# Minibinder mutations against a Brucella cytoplasmic protein

The target is a cytoplasmic protein from Brucella.

Target sequence: MIAPDELARRIEKSLTDSRLSQPERILRRACRLIRDNKNGAAKEADDLLSQAGYDITAIELVELIGKKPWLLETLITNASQKTNGTGH

Starting binder sequence: MSLKERVEKEARSSLKSVTRARDKDGRNVYQILFTDGQSIKSSYKTLVNSYNNLSRRIKNYGKKMSETELEDKKTNAEFTRLVLEEIKKQ

Folding the sequences together gives this model.
Amino acid sequence: MIAPDELARRIEKSLTDSRLSQPERILRRACRLIRDNKNGAAKEADDLLSQAGYDITAIELVELIGKKPWLLETLITNASQKTNGTGH
Amino acid sequence: MSLKERVEKEARSSLKSVTRARDKDGRNVYQILFTDGQSIKSSYKTLVNSYNNLSRRIKNYGKKMSETELEDKKTNAEFTRLVLEEIKKQ
């Protein structure tokens, strides 16, 4: 079993494009929090993901993507759809 | 095992169920339960758009993708197709 901080590092590394969308940028920040694993990191990451339209906790997300990397695009698209419905 | 067979096996093994529910606005949403026990929610419109976009990217850019990227895109498209089929059964 790969630890969540290593899974988060891998996802963060895949999100290095210079033109990330807002849901992608928020996801990268959440993964960085999980990678660094400071006190309160998981709760802060969960709050960021929720605000960006993700319906999943940060630990659950990194574990799901770690098992099924092909899901990443779907998760980003779902988040984008929710924020676009309420975005300004 | 061929690329097609790997794609179909991975997609099928990932999906446990699709359940219709309602969001806070009363609109239909679909809870997609993965075999690992986690779930996400999506709409029919988002799922159709995702499938169409994935299919178009594979058709137009598949030759420029790495083997891993192509397999991932095809697996995502096949998984989305299976979810849409489950929705049609309801």
């Amino acid at each position: 079993m790969i630890a969540p901080d290593e899974l988060a590092r891998r996802i963060e590394k895949s999100l290095t494009d210079s033109r990330l969308s807002q849901p992608e940028r928020i996801l990268r920040r959440a993964c960085r929090l999980i990678r660094d694993n400071k006190n309160g990191a998981a709760k802060e990451a969960d709050d960021l993901l929720s605000q960006a339209g993700y319906d999943i906790t940060a630990i659950e997300l990194v574990e799901l993507i770690g098992k099924k990397p092909w899901l990443l695009e779907t998760l980003i698209t779902n988040a984008s759809q929710k924020t676009n419905g309420t975005g300004h | 095992m061929s690329l097609k067979e790997r794609v179909e096996k991975e997609a099928r093994s990932s999906l446990k169920s699709v359940t219709r529910a309602r969001d806070k606005d009363g609109r239909n949403v679909y809870q997609i339960l993965f075999t690992d026990g986690q779930s996400i929610k999506s709409s029919y419109k988002t799922l159709v758009n995702s499938y169409n976009n994935l299919s178009r990217r594979i058709k137009n850019y598949g030759k420029k993708m790495s083997e891993t990227e192509l397999e991932d895109k095809k697996t995502n498209a096949e998984f989305t197709r299976l979810v849409l089929e489950e929705i049609k059964k309801q």

All complexes described here are computer models, and the binding outcomes are predicted from them rather than measured.

## N76H

Binder N76, in helix 3, rests against target W70 and hydrogen-bonds to its backbone and to target T74. The histidine mutant is predicted to bind far worse than the starting design, which remains the reference, the best design so far. H76 keeps these contacts, although binder E10 loses its hydrogen bond to W70. The larger ring may fit poorly in a tight site.

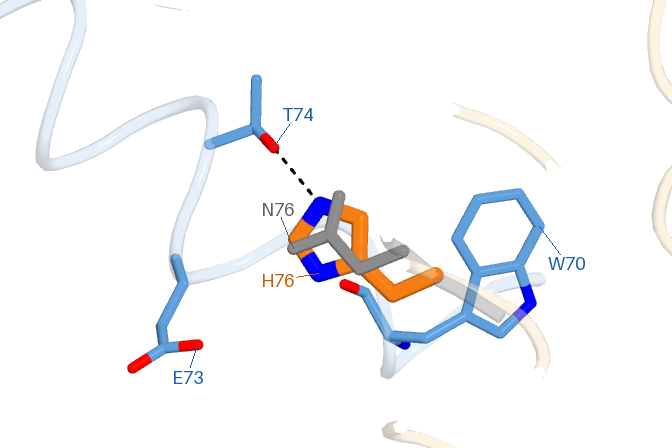
N76H near target W70, E73 and T74, with the old side chain gray, the new one orange and target residues blue. Each close-up shows one of several predicted models, with close polar atoms joined by dashes; only those that persist from model to model count as bonds in the text.

## E8I

Binder E8, in helix 1, has no lasting contact with the target. Isoleucine here is predicted to strengthen binding, and the mutant becomes the reference. I8 makes no steady contact either. Elsewhere, binder D23 gains a salt bridge to target K82, while binder E10 loses one to target K68. These shifts do not clearly explain the gain.

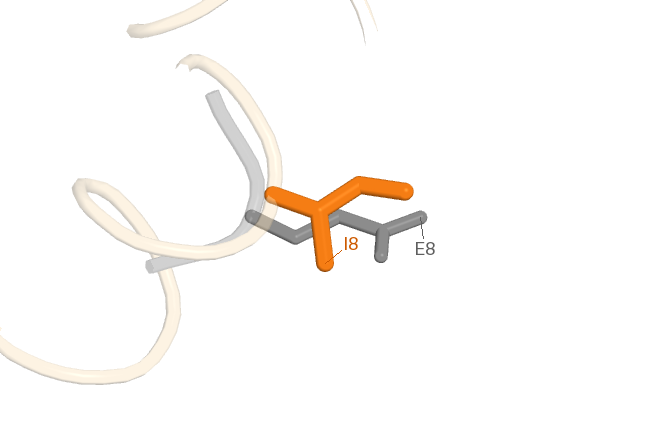
E8I, with no target residue close enough to show.

## K4E

Binder K4, also in helix 1, does not engage the target. The predicted effect of reversing its charge is negative, so lysine stays. E4 likewise has no target partner, but the contact shifts that accompanied E8I are undone, suggesting an indirect influence on how the binder sits.

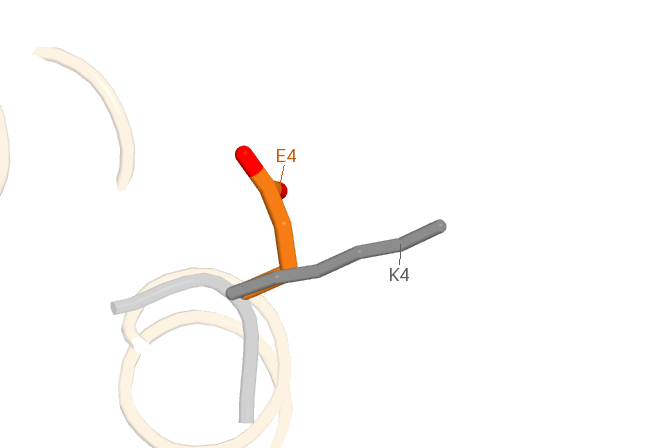
K4E, with no target residue within drawing range.

## T75M and F79V

Binder T75 and F79, in helix 3, both lie against target W70. The double mutant is predicted to bind about as well as the reference and is not kept. Both new side chains still touch W70. Binder F34 gains contact with that ring as binder E10 and S14 lose it, so the changes may offset each other.

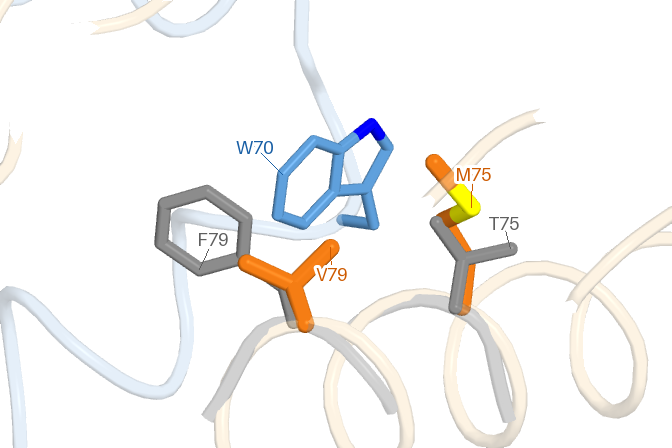
T75M and F79V beside target W70.

## R57P and N76V

Binder R57, in helix 2, forms a salt bridge with target E73, while binder N76 hydrogen-bonds to target W70 and T74. This mutant is a far poorer predicted binder and is dropped. The salt bridge and hydrogen bonds disappear, though V76 still touches W70. Proline may also distort the helix, but the two mutations' effects cannot be separated.

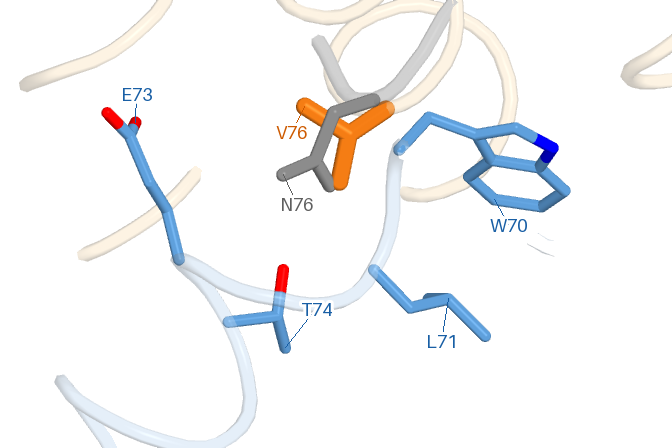
N76V near target W70, L71, E73 and T74.

## D72K

Binder D72, in helix 3, leans on target W70. Lysine leaves predicted binding essentially unchanged, and the reference stands. K72 touches target P69 as well as W70. Tolerance of either charge suggests that electrostatics matter little here.

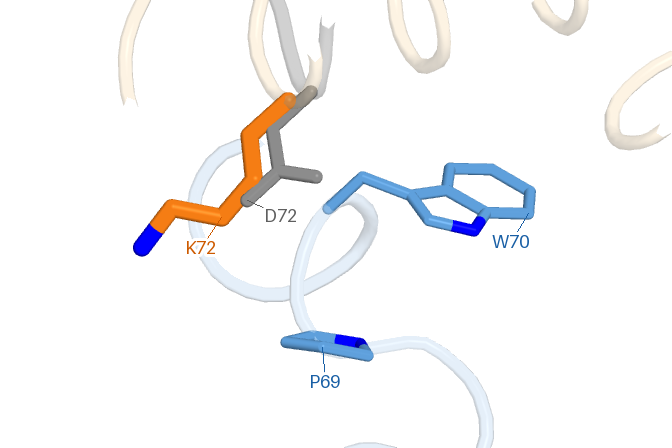
D72K beside target P69 and W70.

## I40R

Binder I40, in strand 3, contacts target L75. Arginine is predicted to weaken binding greatly and is rejected. The mutant cannot be placed reliably on the target, so its contacts are unknown. A likely cause is the cost of burying a charge against a hydrophobic surface.

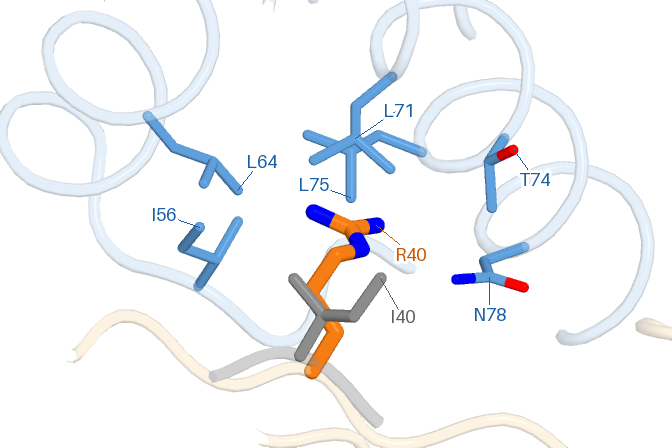
I40R overlaid on the reference pose, near target I56, L64, L71 and L75.

## T46H

Binder T46, in helix 2, sits against target T77, N78 and Q81. The histidine mutant is predicted to bind worse and is set aside. H46 hydrogen-bonds to Q81 but leaves T77 and N78, and binder I40 loses contact with target L75. The ring may be displacing the neighboring strand.

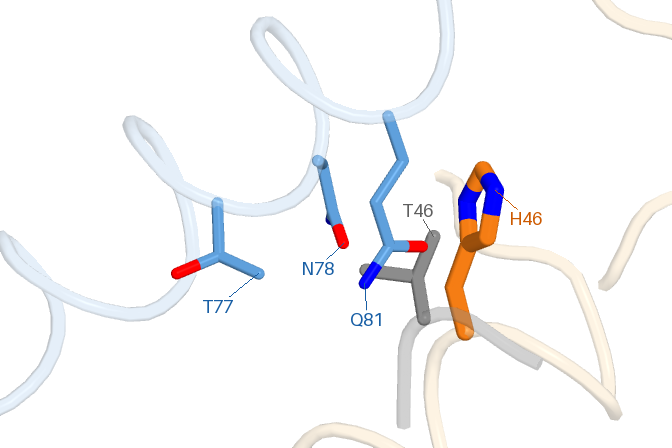
T46H beside target T77, N78 and Q81.

## T46Y

Tyrosine next replaces the same threonine against target T77, N78 and Q81. The predicted effect is negative, so threonine stays. Y46 keeps those neighbors and adds packing and a hydrogen bond to the backbone of target T74. The contacts do not explain the loss, though both mutants suggest that rings fit poorly here.

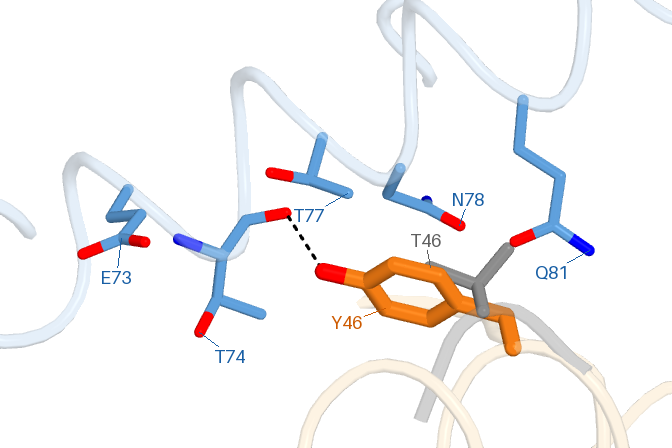
T46Y near target T74, T77, N78 and Q81.

## N76L

Leucine replaces binder N76, whose amide hydrogen-bonds to target T74 and the W70 backbone. The mutant is predicted to bind far worse and is discarded. No dependable model of the complex emerges. Leucine is close to asparagine in size but cannot make its hydrogen bonds. Together with histidine and valine, it suggests that the site needs both the amide's shape and its polarity.

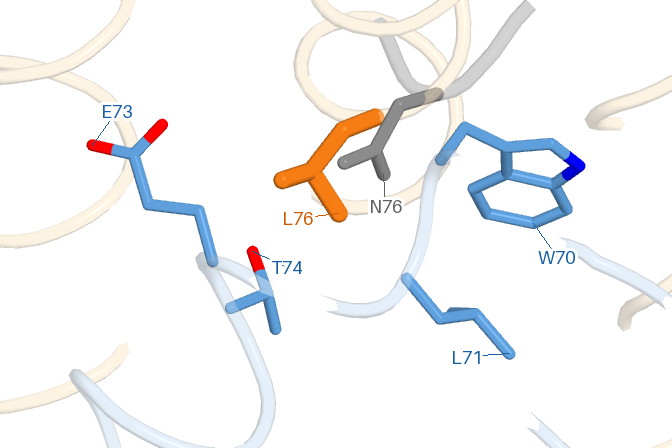
N76L near target W70, L71, E73 and T74.

## S42L

Binder S42, in strand 3, hydrogen-bonds to target N78. The leucine mutant is a better predicted binder and becomes the reference, retaining E8I. L42 lies against target T74 and N78, while binder T46 now hydrogen-bonds to N78. Binder Q38 also gains hydrogen bonds to target K68 and the E63 backbone. Leucine plausibly fills space that serine leaves open.

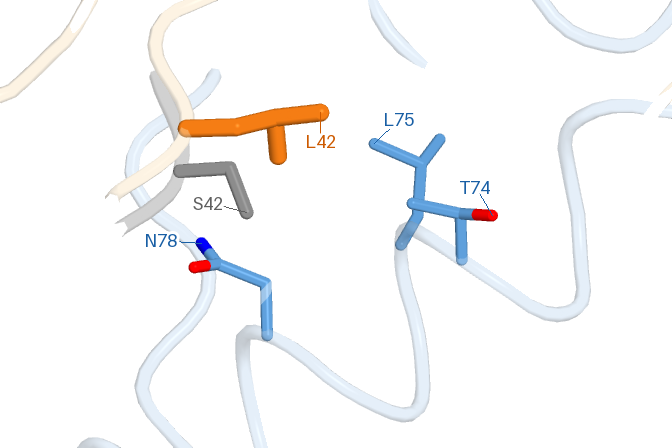
S42L beside target T74, L75 and N78.

## T19V

Binder T19, in strand 1, has no stable target partner. The predicted effect of valine is neutral, and it is not adopted. V19 also stays clear of the target, which probably explains why exchanging a hydroxyl for a methyl matters little.

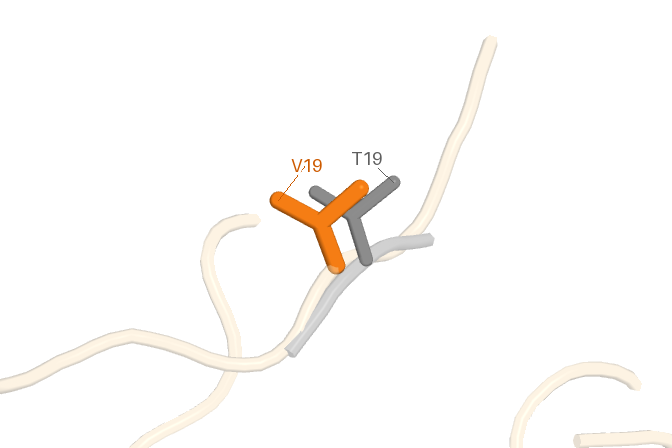
T19V, with no target residue near enough to appear.

## L42A and K73E

Binder L42 touches target T74 and N78, and binder K73, in helix 3, forms a salt bridge with target E73. Together the mutations are predicted to weaken binding, and neither is kept. A42 only grazes N78, and the new glutamate cannot pair with the acidic target residue. Lost packing, the lost salt bridge or both could be responsible.

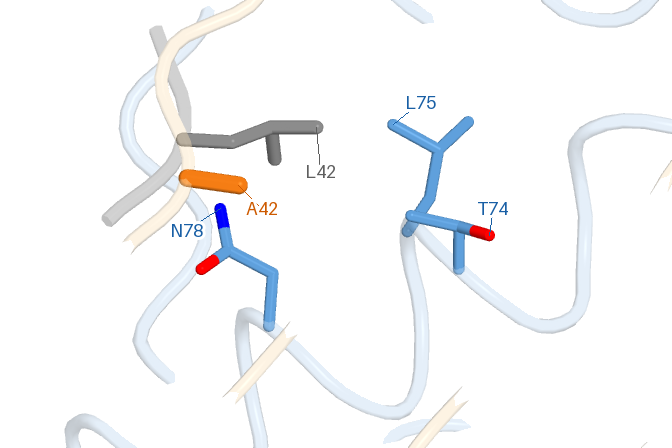
L42A beside target T74, L75 and N78.

## Q38M

Binder Q38, in strand 3, touches target L64 and hydrogen-bonds to target K68 and the E63 backbone. Methionine gives a poorer predicted binder, leaving the reference unchanged. M38 rests along target E63, L64 and K67, but this packing apparently does not make up for the lost hydrogen bonds.

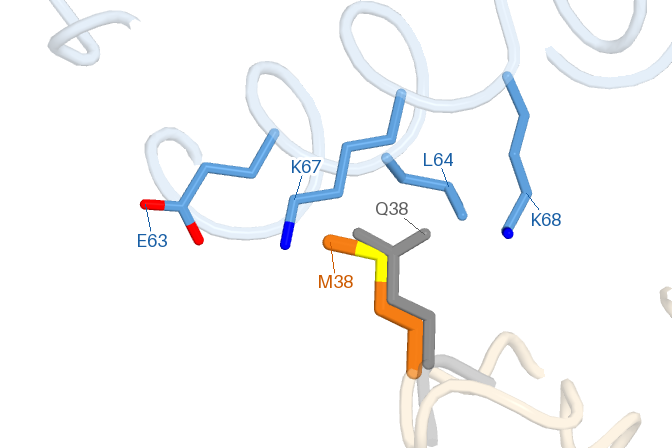
Q38M among target E63, L64, K67 and K68.

## I40W and D72H

In the reference, binder I40 contacts target L71 and L75, and binder D72 contacts target W70. The double mutant is predicted to bind better and becomes the reference. W40 extends its reach to target L64 and T74, while H72 adds target P69. Fuller coverage of the leucine patch by tryptophan is a plausible reason, but neither mutation is tested alone.

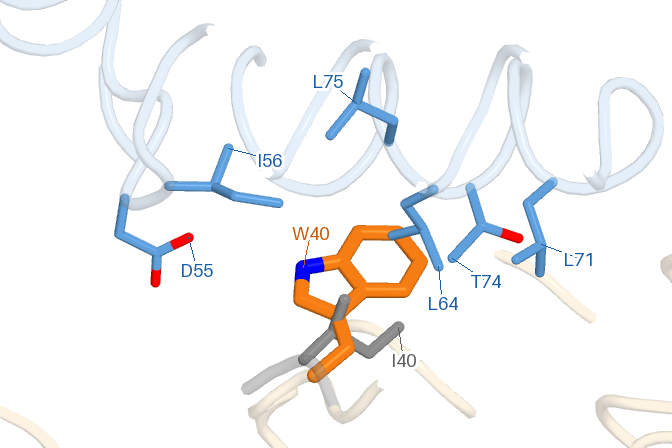
I40W near target L64, L71, T74 and L75.

## F34Q and L54K

Binder F34, in strand 2, lies against target L64, K68 and L71, and binder L54, in helix 2, touches target E73. The predicted effect is strongly negative, and both mutations are dropped. The modeled placement is too uncertain to assign contacts. Losing an aromatic ring from the leucine patch is a likely cost, though L54K may contribute.

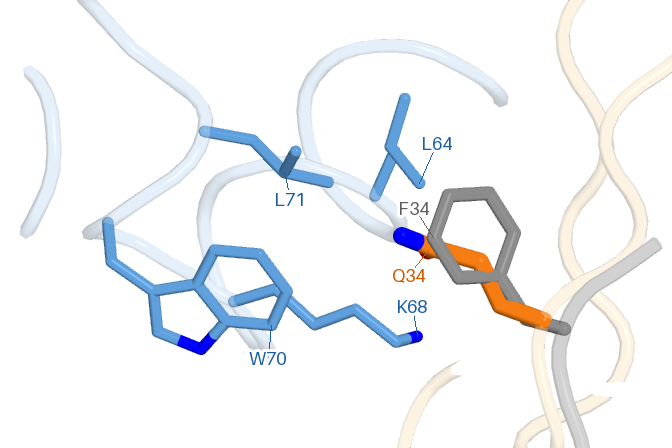
F34Q overlaid on the reference pose, near target L64, K68, W70 and L71.

## L54I

Binder L54, which touches target E73, changes to its isomer isoleucine. Predicted binding is about the same, so the reference keeps leucine. I54 maintains the contact, suggesting that either branching pattern fits.

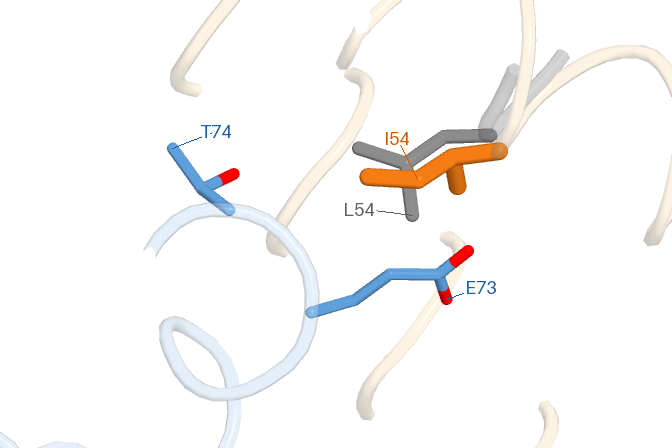
L54I beside target E73 and T74.

## T75W

Binder T75 sits against target W70. Tryptophan here is predicted to weaken binding sharply and is not retained. W75 still touches W70, but binder E10 and S14 lose it, and binder D23 approaches the like-charged target D55. The T75M and F79V mutant loses the same W70 contacts without penalty, so excess bulk or charge repulsion seems the likelier cause.

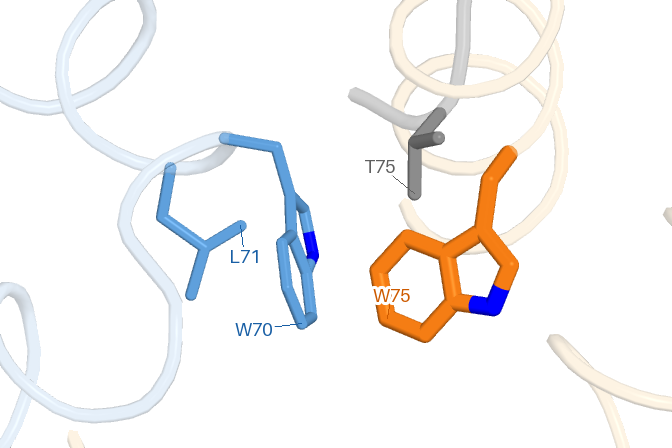
T75W beside target W70 and L71.

## E8I, S42L, I40W and D72H combined

The best design overall carries E8I, S42L, I40W and D72H, and is predicted to bind far better than the starting design.

Final binder sequence: MSLKERVIKEARSSLKSVTRARDKDGRNVYQILFTDGQSWKLSYKTLVNSYNNLSRRIKNYGKKMSETELEHKKTNAEFTRLVLEEIKKQ

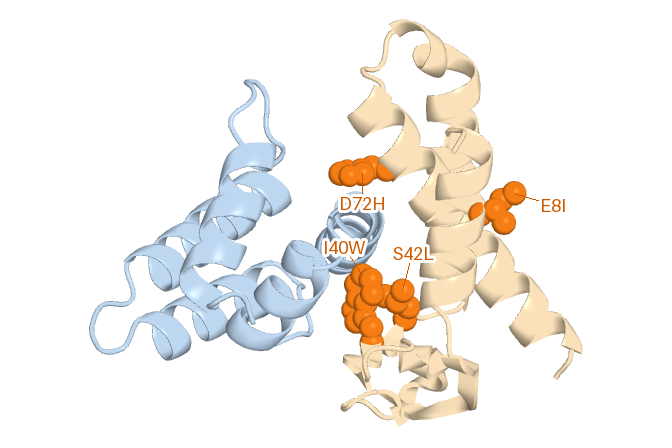
The final complex, with the target pale blue, the binder pale orange and side chains that differ from the start as orange spheres.

## What the predictions favor

The predictions favor large hydrophobic side chains, binder F34 and W40, over the patch formed by target L64, L71 and L75, with binder L42 alongside at target N78. Target W70 is a second focus, surrounded by binder E10, S14, H72, T75, N76 and F79.

Amides are preferred at binder positions 76 and 38, where they hydrogen-bond to target backbone and side chains, and compact threonine is preferred at 46. Binder R57 and K73 supply positive charge opposite target E73, although each is mutated only in a pair. Binder positions 19, 54 and 72 allow some variation, and isoleucine is favored at 8 without direct contact.

In the binder, the models argue against arginine at 40, replacing N76, methionine at 38, rings at 46, tryptophan at 75 and glutamate at 4. Paired mutations also advise caution with a polar residue at 34 and proline in helix 2.